# Refining a Minibinder Against an N-Acetyltransferase

The target is an N-acetyltransferase from an Anaerolineae bacterium; the sequence shown may be one domain of it.

Target sequence: MNFDANELEVINNTEAQRFEIHLGDDLAVLEYMNFGSNIAYTHTEVPPAYEGKGVGARLAHAALEYAKEQGLKVNPVCPYVKSYLRRHPEYESIIWGN

Starting binder, an 83-residue minibinder: QFHLSRRERREQFQSLFRIFVENFYASLGMAELVPEVEVPENEEEFARFIARAARLLAAADASPELYRQLRTFARYRRRFFAA

Folding the sequences together gives this model.
Amino acid sequence: MNFDANELEVINNTEAQRFEIHLGDDLAVLEYMNFGSNIAYTHTEVPPAYEGKGVGARLAHAALEYAKEQGLKVNPVCPYVKSYLRRHPEYESIIWGN
Amino acid sequence: QFHLSRRERREQFQSLFRIFVENFYASLGMAELVPEVEVPENEEEFARFIARAARLLAAADASPELYRQLRTFARYRRRFFAA
């Protein structure tokens, strides 16, 4: 069976302040701190077995769409999210300080 | 996921710290004090910052939201200062 990251469910765990993808017993996460008017995306971690398969991009996409929907400006602390934003200029208007 | 040098990890922490302090102090009505807050450079200084921030919240009778923000920030002690 082919792995397709686009079919993965992204869960917003507001108690832990992170987006999650459950990969069997493994967990991929994008951590955040929500300050009310802006949100910092602080750390992205994908299990090694799932690296290079689009899981991180799936998390980043969900996180940035969430910020758009909530009217939040984004502080991209996480290197993965910074890199994602460079490849996706459609989000430039929600980057904090722009 | 990304492998960061020691210098890059320090720069990442400094950025995160500045963002946290700006938001946290503004929420307490203390934004003018932000330039006086020094960036922690080790685990002991980080722990002292967290303890001081908690005392500010208690003195201000702060909302549960600010306590959650401090708790969330505190989780980065191990990421940035663990040996």

Structures and outcomes alike are computed, not measured, so read every statement about binding as a model's prediction.

## Step 1: Q12L/F20L/E65Q

Relative to the incumbent, here the starting design, Q12L/F20L/E65Q probably binds far worse. In the incumbent, helix 1's Phe20 lies against the target's Phe35, while Gln12 (helix 1) and Glu65 (helix 4) make only marginal contact. With the swaps, the model cannot place the binder confidently, so no new contacts can be read. Losing Phe20's aromatic ring may contribute, but the three swaps are not separated. The starting design stays.

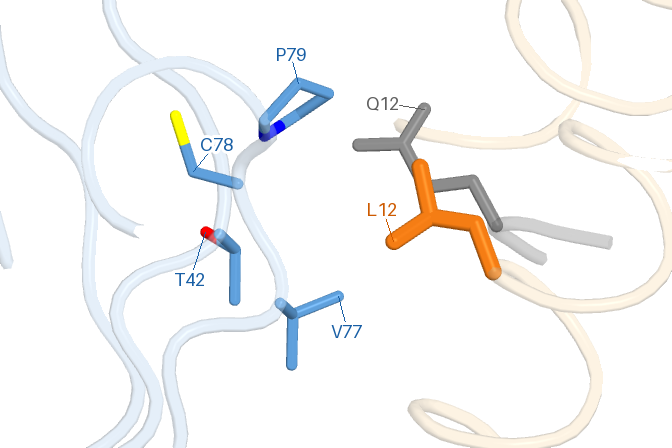
Q12L near the target's Thr42, Val77, Cys78 and Pro79, with the old side chain gray, the new one orange and target residues blue. Dashes in these pictures mark polar contacts in a single prediction; the text counts only contacts that most of the models share.

## Step 2: L16Q/F20I/R75Y

Swap in L16Q/F20I/R75Y and the binder ends up, by prediction, a much weaker binder. Leu16 and Phe20 on helix 1 cover the target's Met33, Val77 and Phe35. Arg75 on helix 4 hydrogen-bonds to the backbone of the target's Ala16, Gln17 and Tyr32. The new placement is again too uncertain to read. One plausible factor is Gln16, which brings a polar group to a largely nonpolar spot. The incumbent is unchanged.

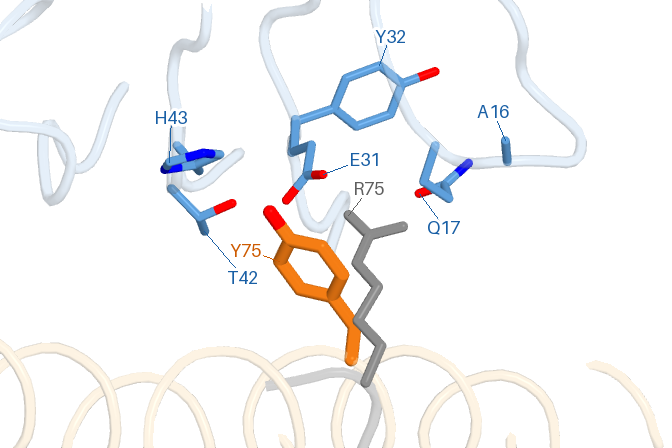
R75Y, laid onto the earlier design's pose, near the target's Ala16, Gln17, Glu31 and Tyr32.

## Step 3: F2H/N23Y/T72F/R75A

Bottom line on F2H/N23Y/T72F/R75A: improved predicted binding. On helix 4, Phe72 now covers the target's Ala16 and Gln17, where Thr72 had touched Met33. Ala75 gives up all of Arg75's contacts, but neighboring Arg68 gains hydrogen bonds to the backbone of Thr14 and Glu15. On helix 1, Tyr23 keeps its contact with Phe35 and drops Asn23's hydrogen bond to Asn38. In the N-terminal loop, His2 loses Phe2's hold on Pro79 and Tyr80. The larger, aromatic Phe72 may help, though the set doesn't isolate it. All four swaps carry forward.

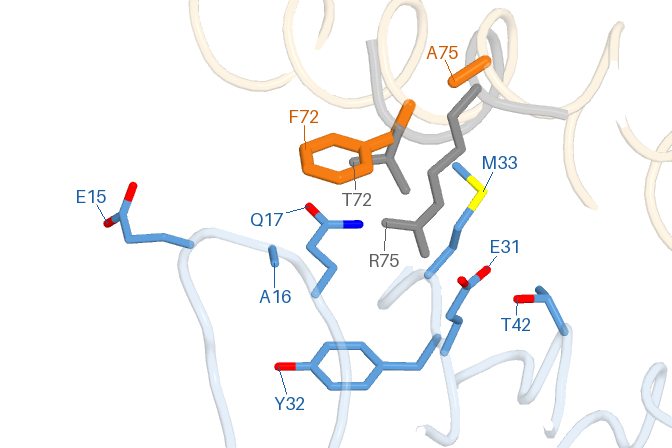
T72F/R75A near the target's Ala16, Gln17, Glu31 and Met33.

## Step 4: L4S/L16W/F72L/R79E

Relative to the incumbent, L4S/L16W/F72L/R79E probably binds far worse. Before the change, loop residue Leu4 meets the target's Pro79, Leu16 meets Thr42 and Val77, and Phe72 covers Ala16 and Gln17. Arg79, on helix 4, forms a salt bridge with Glu31. The changed binder has no reliable modeled placement. Glu79 would reverse the charge facing the target's Glu31, a likely source of trouble. None of the four is kept.

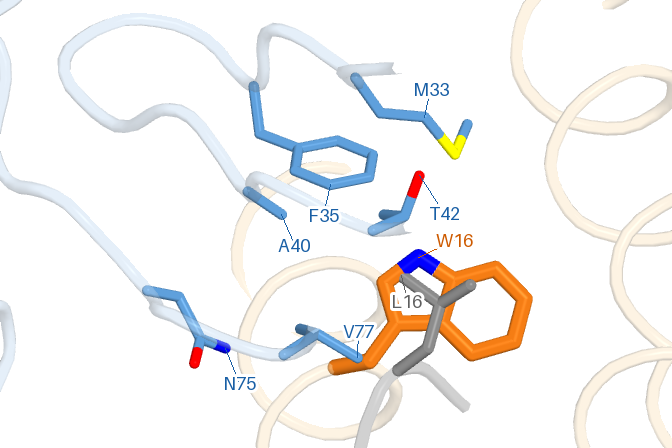
L16W near the target's Met33, Phe35, Thr42 and Val77.

## Step 5: L4A/I19Y/F72Q

Swap in L4A/I19Y/F72Q and the model returns a much weaker binder. Ala4 loses the contact with the target's Pro79, plausibly because its side chain is so short. On helix 1, Tyr19 actually reaches more of the target than Ile19 did, adding Asn38, Ala40 and Trp96 to Phe35 and Asn75. Gln72 trades Phe72's contact with Ala16 for Met33 and a hydrogen bond to Tyr32's backbone. More contacts at one position evidently don't guarantee a better prediction. The incumbent stays.

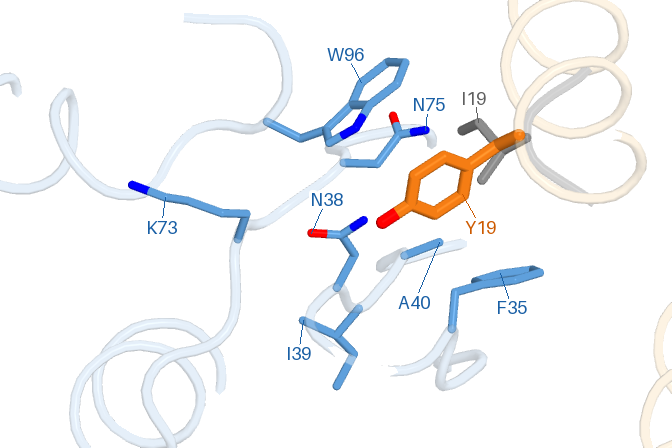
I19Y near the target's Phe35, Asn38, Asn75 and Trp96.

## Step 6: Q1R/Q12W/F72D/R79E

Bottom line on Q1R/Q12W/F72D/R79E: much poorer predicted binding. Trp12 keeps Gln12's contacts, a hydrogen bond to the backbone of the target's Thr42 and a touch on Val77. Arg1, in the loop, makes only glancing contact. Asp72 hydrogen-bonds to Gln17 but loses the cover Phe72 gave Ala16. Glu79 replaces a salt bridge with a negative charge close to the target's negative Glu31, and that repulsion is a reasonable suspect. The set is dropped.

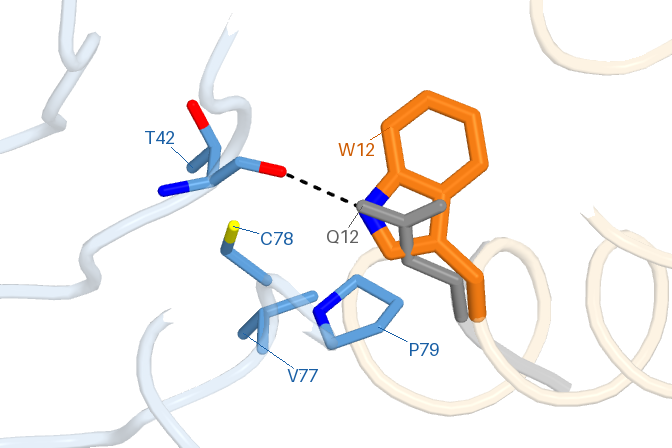
Q12W near the target's Thr42, Val77, Cys78 and Pro79.

## Step 7: Q1K/F72W/F73M

Relative to the incumbent, Q1K/F72W/F73M probably binds far worse. Yet on helix 4, Trp72 still touches the target's Ala16 and Gln17, and Met73 still touches Met33, just as the two Phe residues did. Lys1 loses the slight contacts Gln1 had with His43 and Val46. Gln69 exchanges its hydrogen bond to Gln17 for one to Asn34's backbone. These contacts don't explain so large a drop. The incumbent holds.

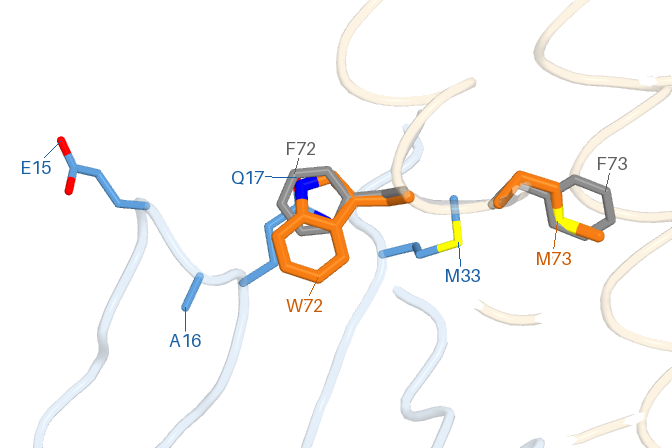
F72W/F73M near the target's Ala16, Gln17 and Met33.

## Step 8: Q12S/Y76K/R79V

Swap in Q12S/Y76K/R79V and the binder ends up a stronger binder, as modeled. On helix 4, Lys76 adds a salt bridge with the target's Glu31 and keeps Tyr76's contacts with Met33 and Thr42. Val79 gives up Arg79's own salt bridge with Glu31 but still touches His43. Ser12 on helix 1 hydrogen-bonds to Val77's backbone instead of Thr42's. The positive charge facing Glu31 thus moves from position 79 to 76, which may suit the site. All three swaps join the incumbent.

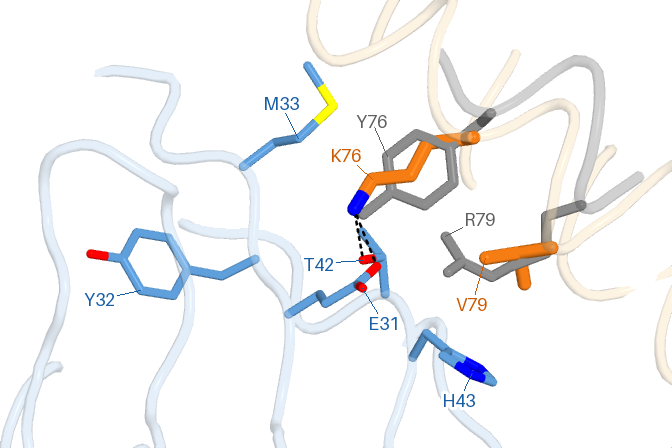
Y76K/R79V near the target's Glu31, Met33, Thr42 and His43.

## Step 9: Q1N/Y23L/R68Q

Bottom line on Q1N/Y23L/R68Q: much poorer predicted binding. The incumbent's Gln1 contacts the target's Glu45 and hydrogen-bonds to Val46's backbone. Tyr23 lies against Phe35, and Arg68 on helix 4 hydrogen-bonds to Thr14's backbone. The model finds no dependable placement for the new version. Gln68 is shorter and uncharged, so it may not replace Arg68's reach, but the cause can't be pinned to one swap. The incumbent remains.

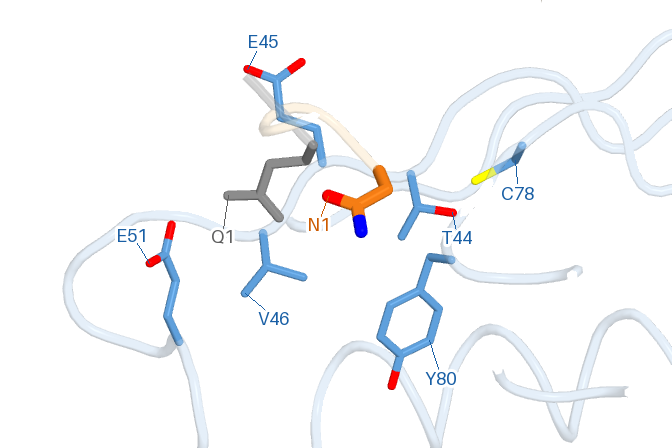
Q1N, laid onto the earlier design's pose, near the target's Glu45, Val46 and Glu51.

## Step 10: F20I/R68K/K76Y

Relative to the incumbent, F20I/R68K/K76Y probably binds far worse. Ile20 still reaches the target's Met33 and Phe35. Lys68 loses Arg68's hydrogen bond to Thr14's backbone and only grazes Gln17. Tyr76 can hydrogen-bond to Glu31 and Thr42, but the salt bridge with Glu31 is gone. A neutral Tyr cannot pair charges with Glu31, which may account for part of the loss. Nothing carries forward.

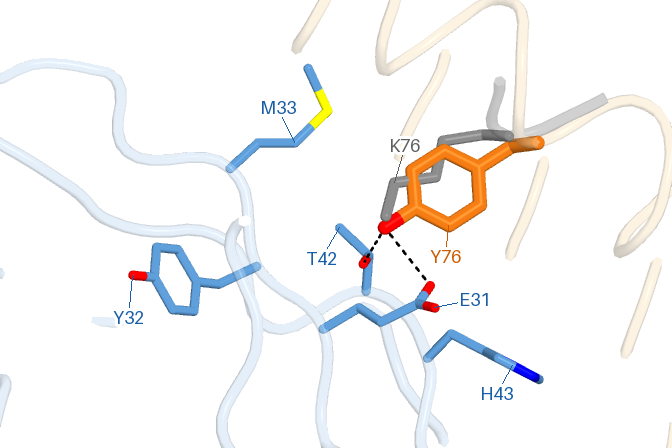
K76Y near the target's Glu31, Met33, Thr42 and His43.

## Step 11: Q1N/L16A/Y23F

Swap in Q1N/L16A/Y23F and the prediction is a much weaker binder. Both helix 1 swaps touch the nonpolar face: Leu16 sits against the target's Thr42 and Val77, Tyr23 against Phe35. No trustworthy placement emerges, so the fate of these contacts is unknown. Ala16 is much smaller than Leu16 and could leave the target's Val77 less covered. The incumbent stays in place.

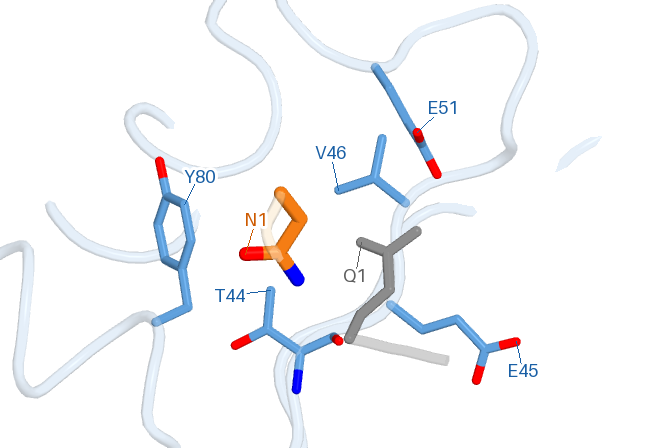
Q1N, laid onto the earlier design's pose, near the target's Glu45, Val46 and Glu51.

## Step 12: Q1K/I19V/F20Y/F72N

Bottom line on Q1K/I19V/F20Y/F72N: much poorer predicted binding. Tyr20 keeps Phe20's contacts with the target's Met33 and Phe35, and Val19 stays on Phe35 while trading Asn75 for Trp96. Asn72 loses Ala16, though it gains Met33 and a hydrogen bond to Tyr32's backbone. Lys1 loses its contacts, and Arg68's hydrogen bond to Thr14's backbone disappears. Small, polar Asn72 may be a poor stand-in for Phe72's broad ring. The incumbent is untouched.

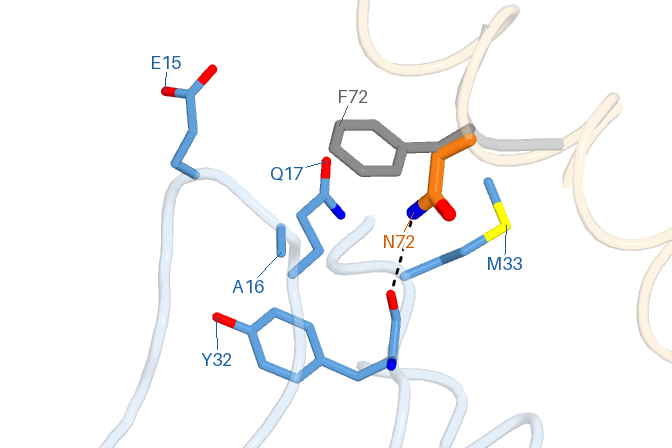
F72N near the target's Ala16, Gln17, Tyr32 and Met33.

## Step 13: L4Q/R68V/K76R/V79A

Relative to the incumbent, L4Q/R68V/K76R/V79A probably binds far worse. Gln4 still meets the target's Pro79, and Arg76 keeps the salt bridge with Glu31 but loses Met33 and Thr42. Ala79 no longer touches His43. Val68 loses the hydrogen bond to Thr14's backbone, as it must, since its side chain has no hydrogen-bonding group. That loss may matter, but four swaps came together. The set is discarded.

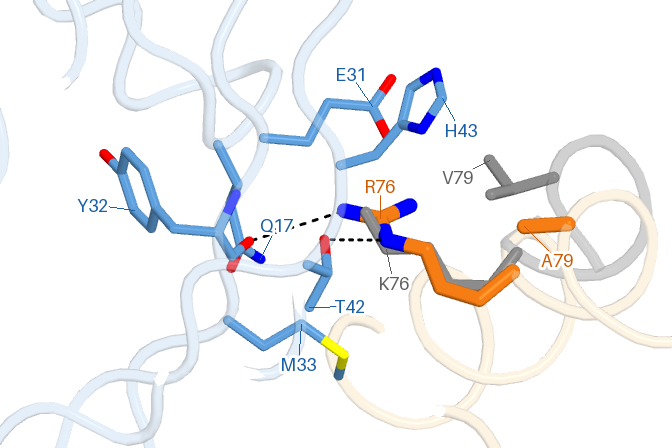
K76R/V79A near the target's Glu31, Met33, Thr42 and His43.

## Step 14: Q1H/Y23S/V79L

Swap in Q1H/Y23S/V79L and the binder ends up much weaker in the model's estimate. Leu79 holds the target's His43 and adds Thr42. Ser23, however, only brushes Phe35, where Tyr23 had a firm contact, and His1 loses Gln1's contacts with Glu45 and Val46. Ser is small and has no ring to set against Phe35, a plausible part of the problem. The incumbent stands.

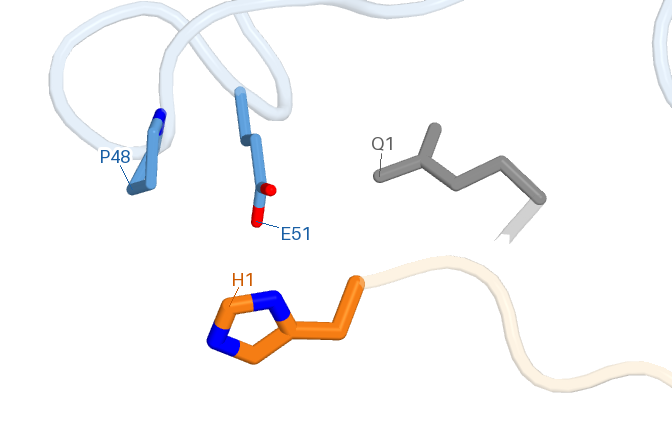
Q1H, with the old binder laid onto the new pose, near the target's Pro48 and Glu51.

## Step 15: Q1S/S5T/V79R

Bottom line on Q1S/S5T/V79R: predicted binding about unaffected. Arg79 forms salt bridges with the target's Glu31 and Glu45 and hydrogen-bonds to His43. Ser1 keeps only faint contact where Gln1 had a hydrogen bond to Val46's backbone. Position 5, in the loop, touches nothing before or after. Arg79's added charge pairing may offset what Ser1 gives up. With no clear gain, the incumbent is retained.

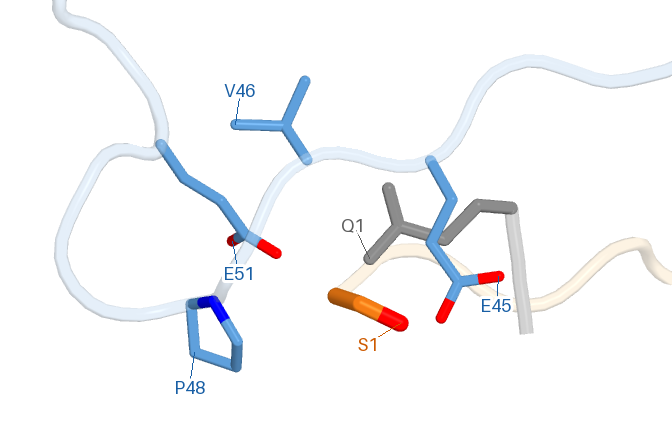
Q1S, with the old binder laid onto the new pose, near the target's Glu45, Val46 and Glu51.

## Step 16: L4I/S15N/Q69R/F73L

Relative to the incumbent, L4I/S15N/Q69R/F73L probably binds far worse. Ile4 still meets the target's Pro79, and Asn15 on helix 1 is as marginal as Ser15. On helix 4, Arg69 keeps the hydrogen bond to Asn34's backbone but loses the one to Gln17. Leu73 makes only faint contact with Met33, possibly because it lacks Phe73's larger ring. The incumbent is kept.

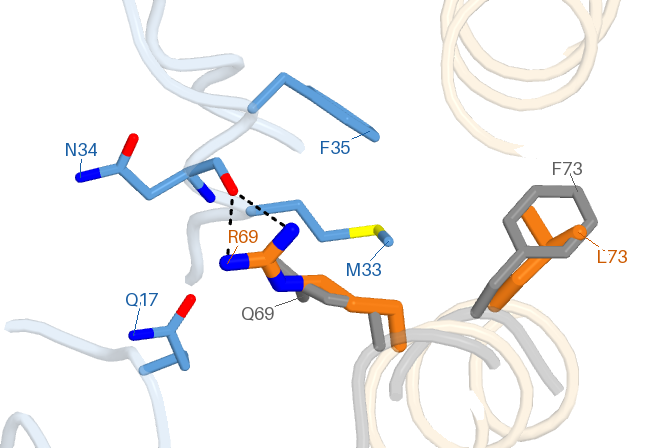
Q69R/F73L near the target's Gln17, Met33 and Asn34.

## Step 17: I19K/R68E/F73D/K76E

Swap in I19K/R68E/F73D/K76E and the binder ends up, on prediction, far weaker. Lys19 and Asp73 place charges where Ile19 and Phe73 met the target's Phe35, Asn75 and Met33. Glu76 puts a negative charge where Lys76 had paired with Glu31. The model can't settle the complex, so contacts are unreadable, but like charges at Glu31 would be expected to hurt. The incumbent is unchanged.

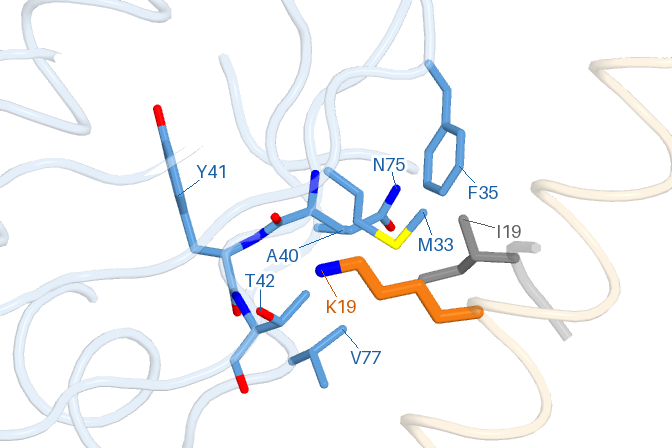
I19K, laid onto the earlier design's pose, near the target's Phe35, Thr42, Asn75 and Val77.

## Step 18: Q1S/Q69E/A82P

Bottom line on Q1S/Q69E/A82P: improved predicted binding. Glu69 on helix 4 keeps Gln69's hydrogen bonds to the target's Gln17 and Asn34's backbone and adds contact with Met33 and Asn34. Ser1 loses Gln1's contacts, and position 82, near the C-terminus, touches nothing either way. Leu16 also gains Met33 and Phe35, and Phe72 gains Met33. Glu69's fuller contact may contribute, though it isn't isolated. All three swaps are adopted.

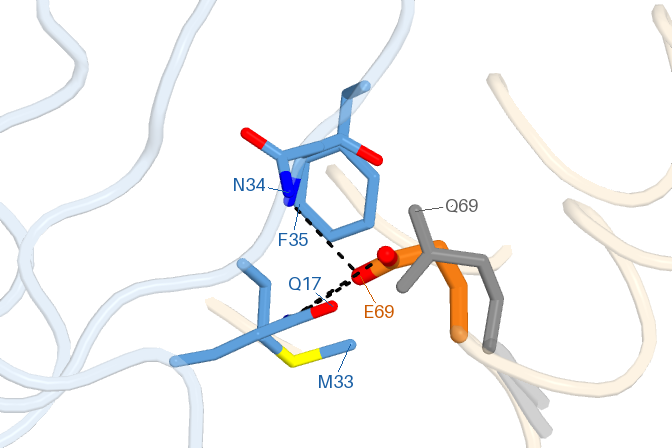
Q69E near the target's Gln17, Met33, Asn34 and Phe35.

## Step 19: E44R/Y67M/V79R

Relative to the incumbent, E44R/Y67M/V79R probably binds about the same. Positions 44 (helix 3) and 67 (helix 4) make no lasting contact with the target in either version. Arg79 gains a salt bridge with the target's Glu31 and keeps His43, but Arg78 loses its own salt bridge with Glu31. One charge pair replacing another may explain the near tie. The incumbent from step 18 stays.

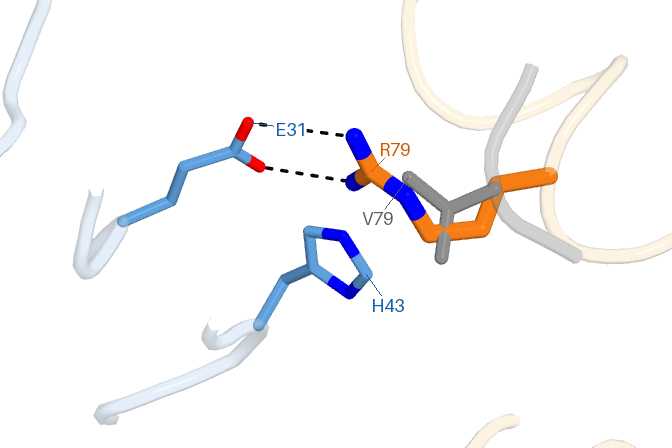
V79R near the target's Glu31 and His43.

## The final design

The overall best is the step 18 design, predicted to bind far better than the start. It carries Q1S, F2H, Q12S, N23Y, Q69E, T72F, R75A, Y76K, R79V and A82P.

Final sequence: SHHLSRRERRESFQSLFRIFVEYFYASLGMAELVPEVEVPENEEEFARFIARAARLLAAADASPELYRELRFFAAKRRVFFPA

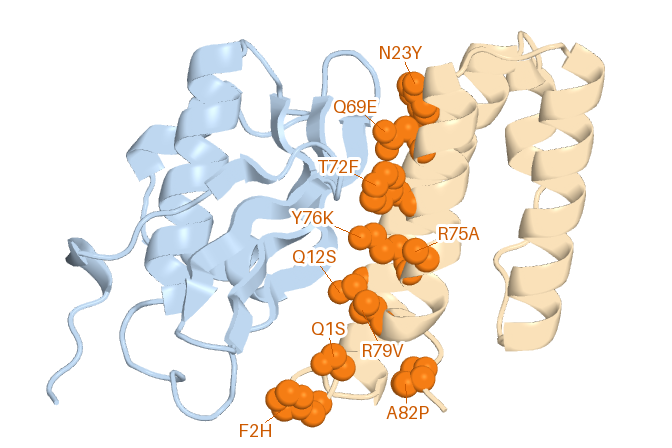
The whole final complex, with the target pale blue, the binder pale orange and the side chains that differ from the start as orange spheres.

## What this target wants from a binder

The predictions favor a nonpolar face on helix 1. Leu16, Ile19, Phe20 and Tyr23 cover the target's Met33, Phe35, Thr42, Asn75 and Val77. Every replacement tried at 16, 19 and 20, and every one at 23 after Tyr arrived, came in a losing set. Because swaps were always bundled, that is a reason for caution, not proof against each one.

Helix 4 needs a mixture. Phe72 and Phe73 supply aromatic bulk over Ala16, Gln17 and Met33. Arg68 and Glu69 supply hydrogen bonds around Thr14, Gln17 and Asn34. Lys76 and Arg78 place positive charge near the target's Glu31 and Glu45. Position 79 is more forgiving: Val and Arg score about alike in the sets tried, while Glu appears only in losing ones. In the loop, Leu4 on Pro79 is worth keeping, since all four of its replacements fell in losing sets.

What to avoid, as far as these predictions go, is negative charge facing Glu31 and polar or charged groups in the nonpolar patch. Nor should contacts simply be counted: Tyr19 gained several in a set that lost, while Ala75 and Ser1 gave theirs up in sets that won.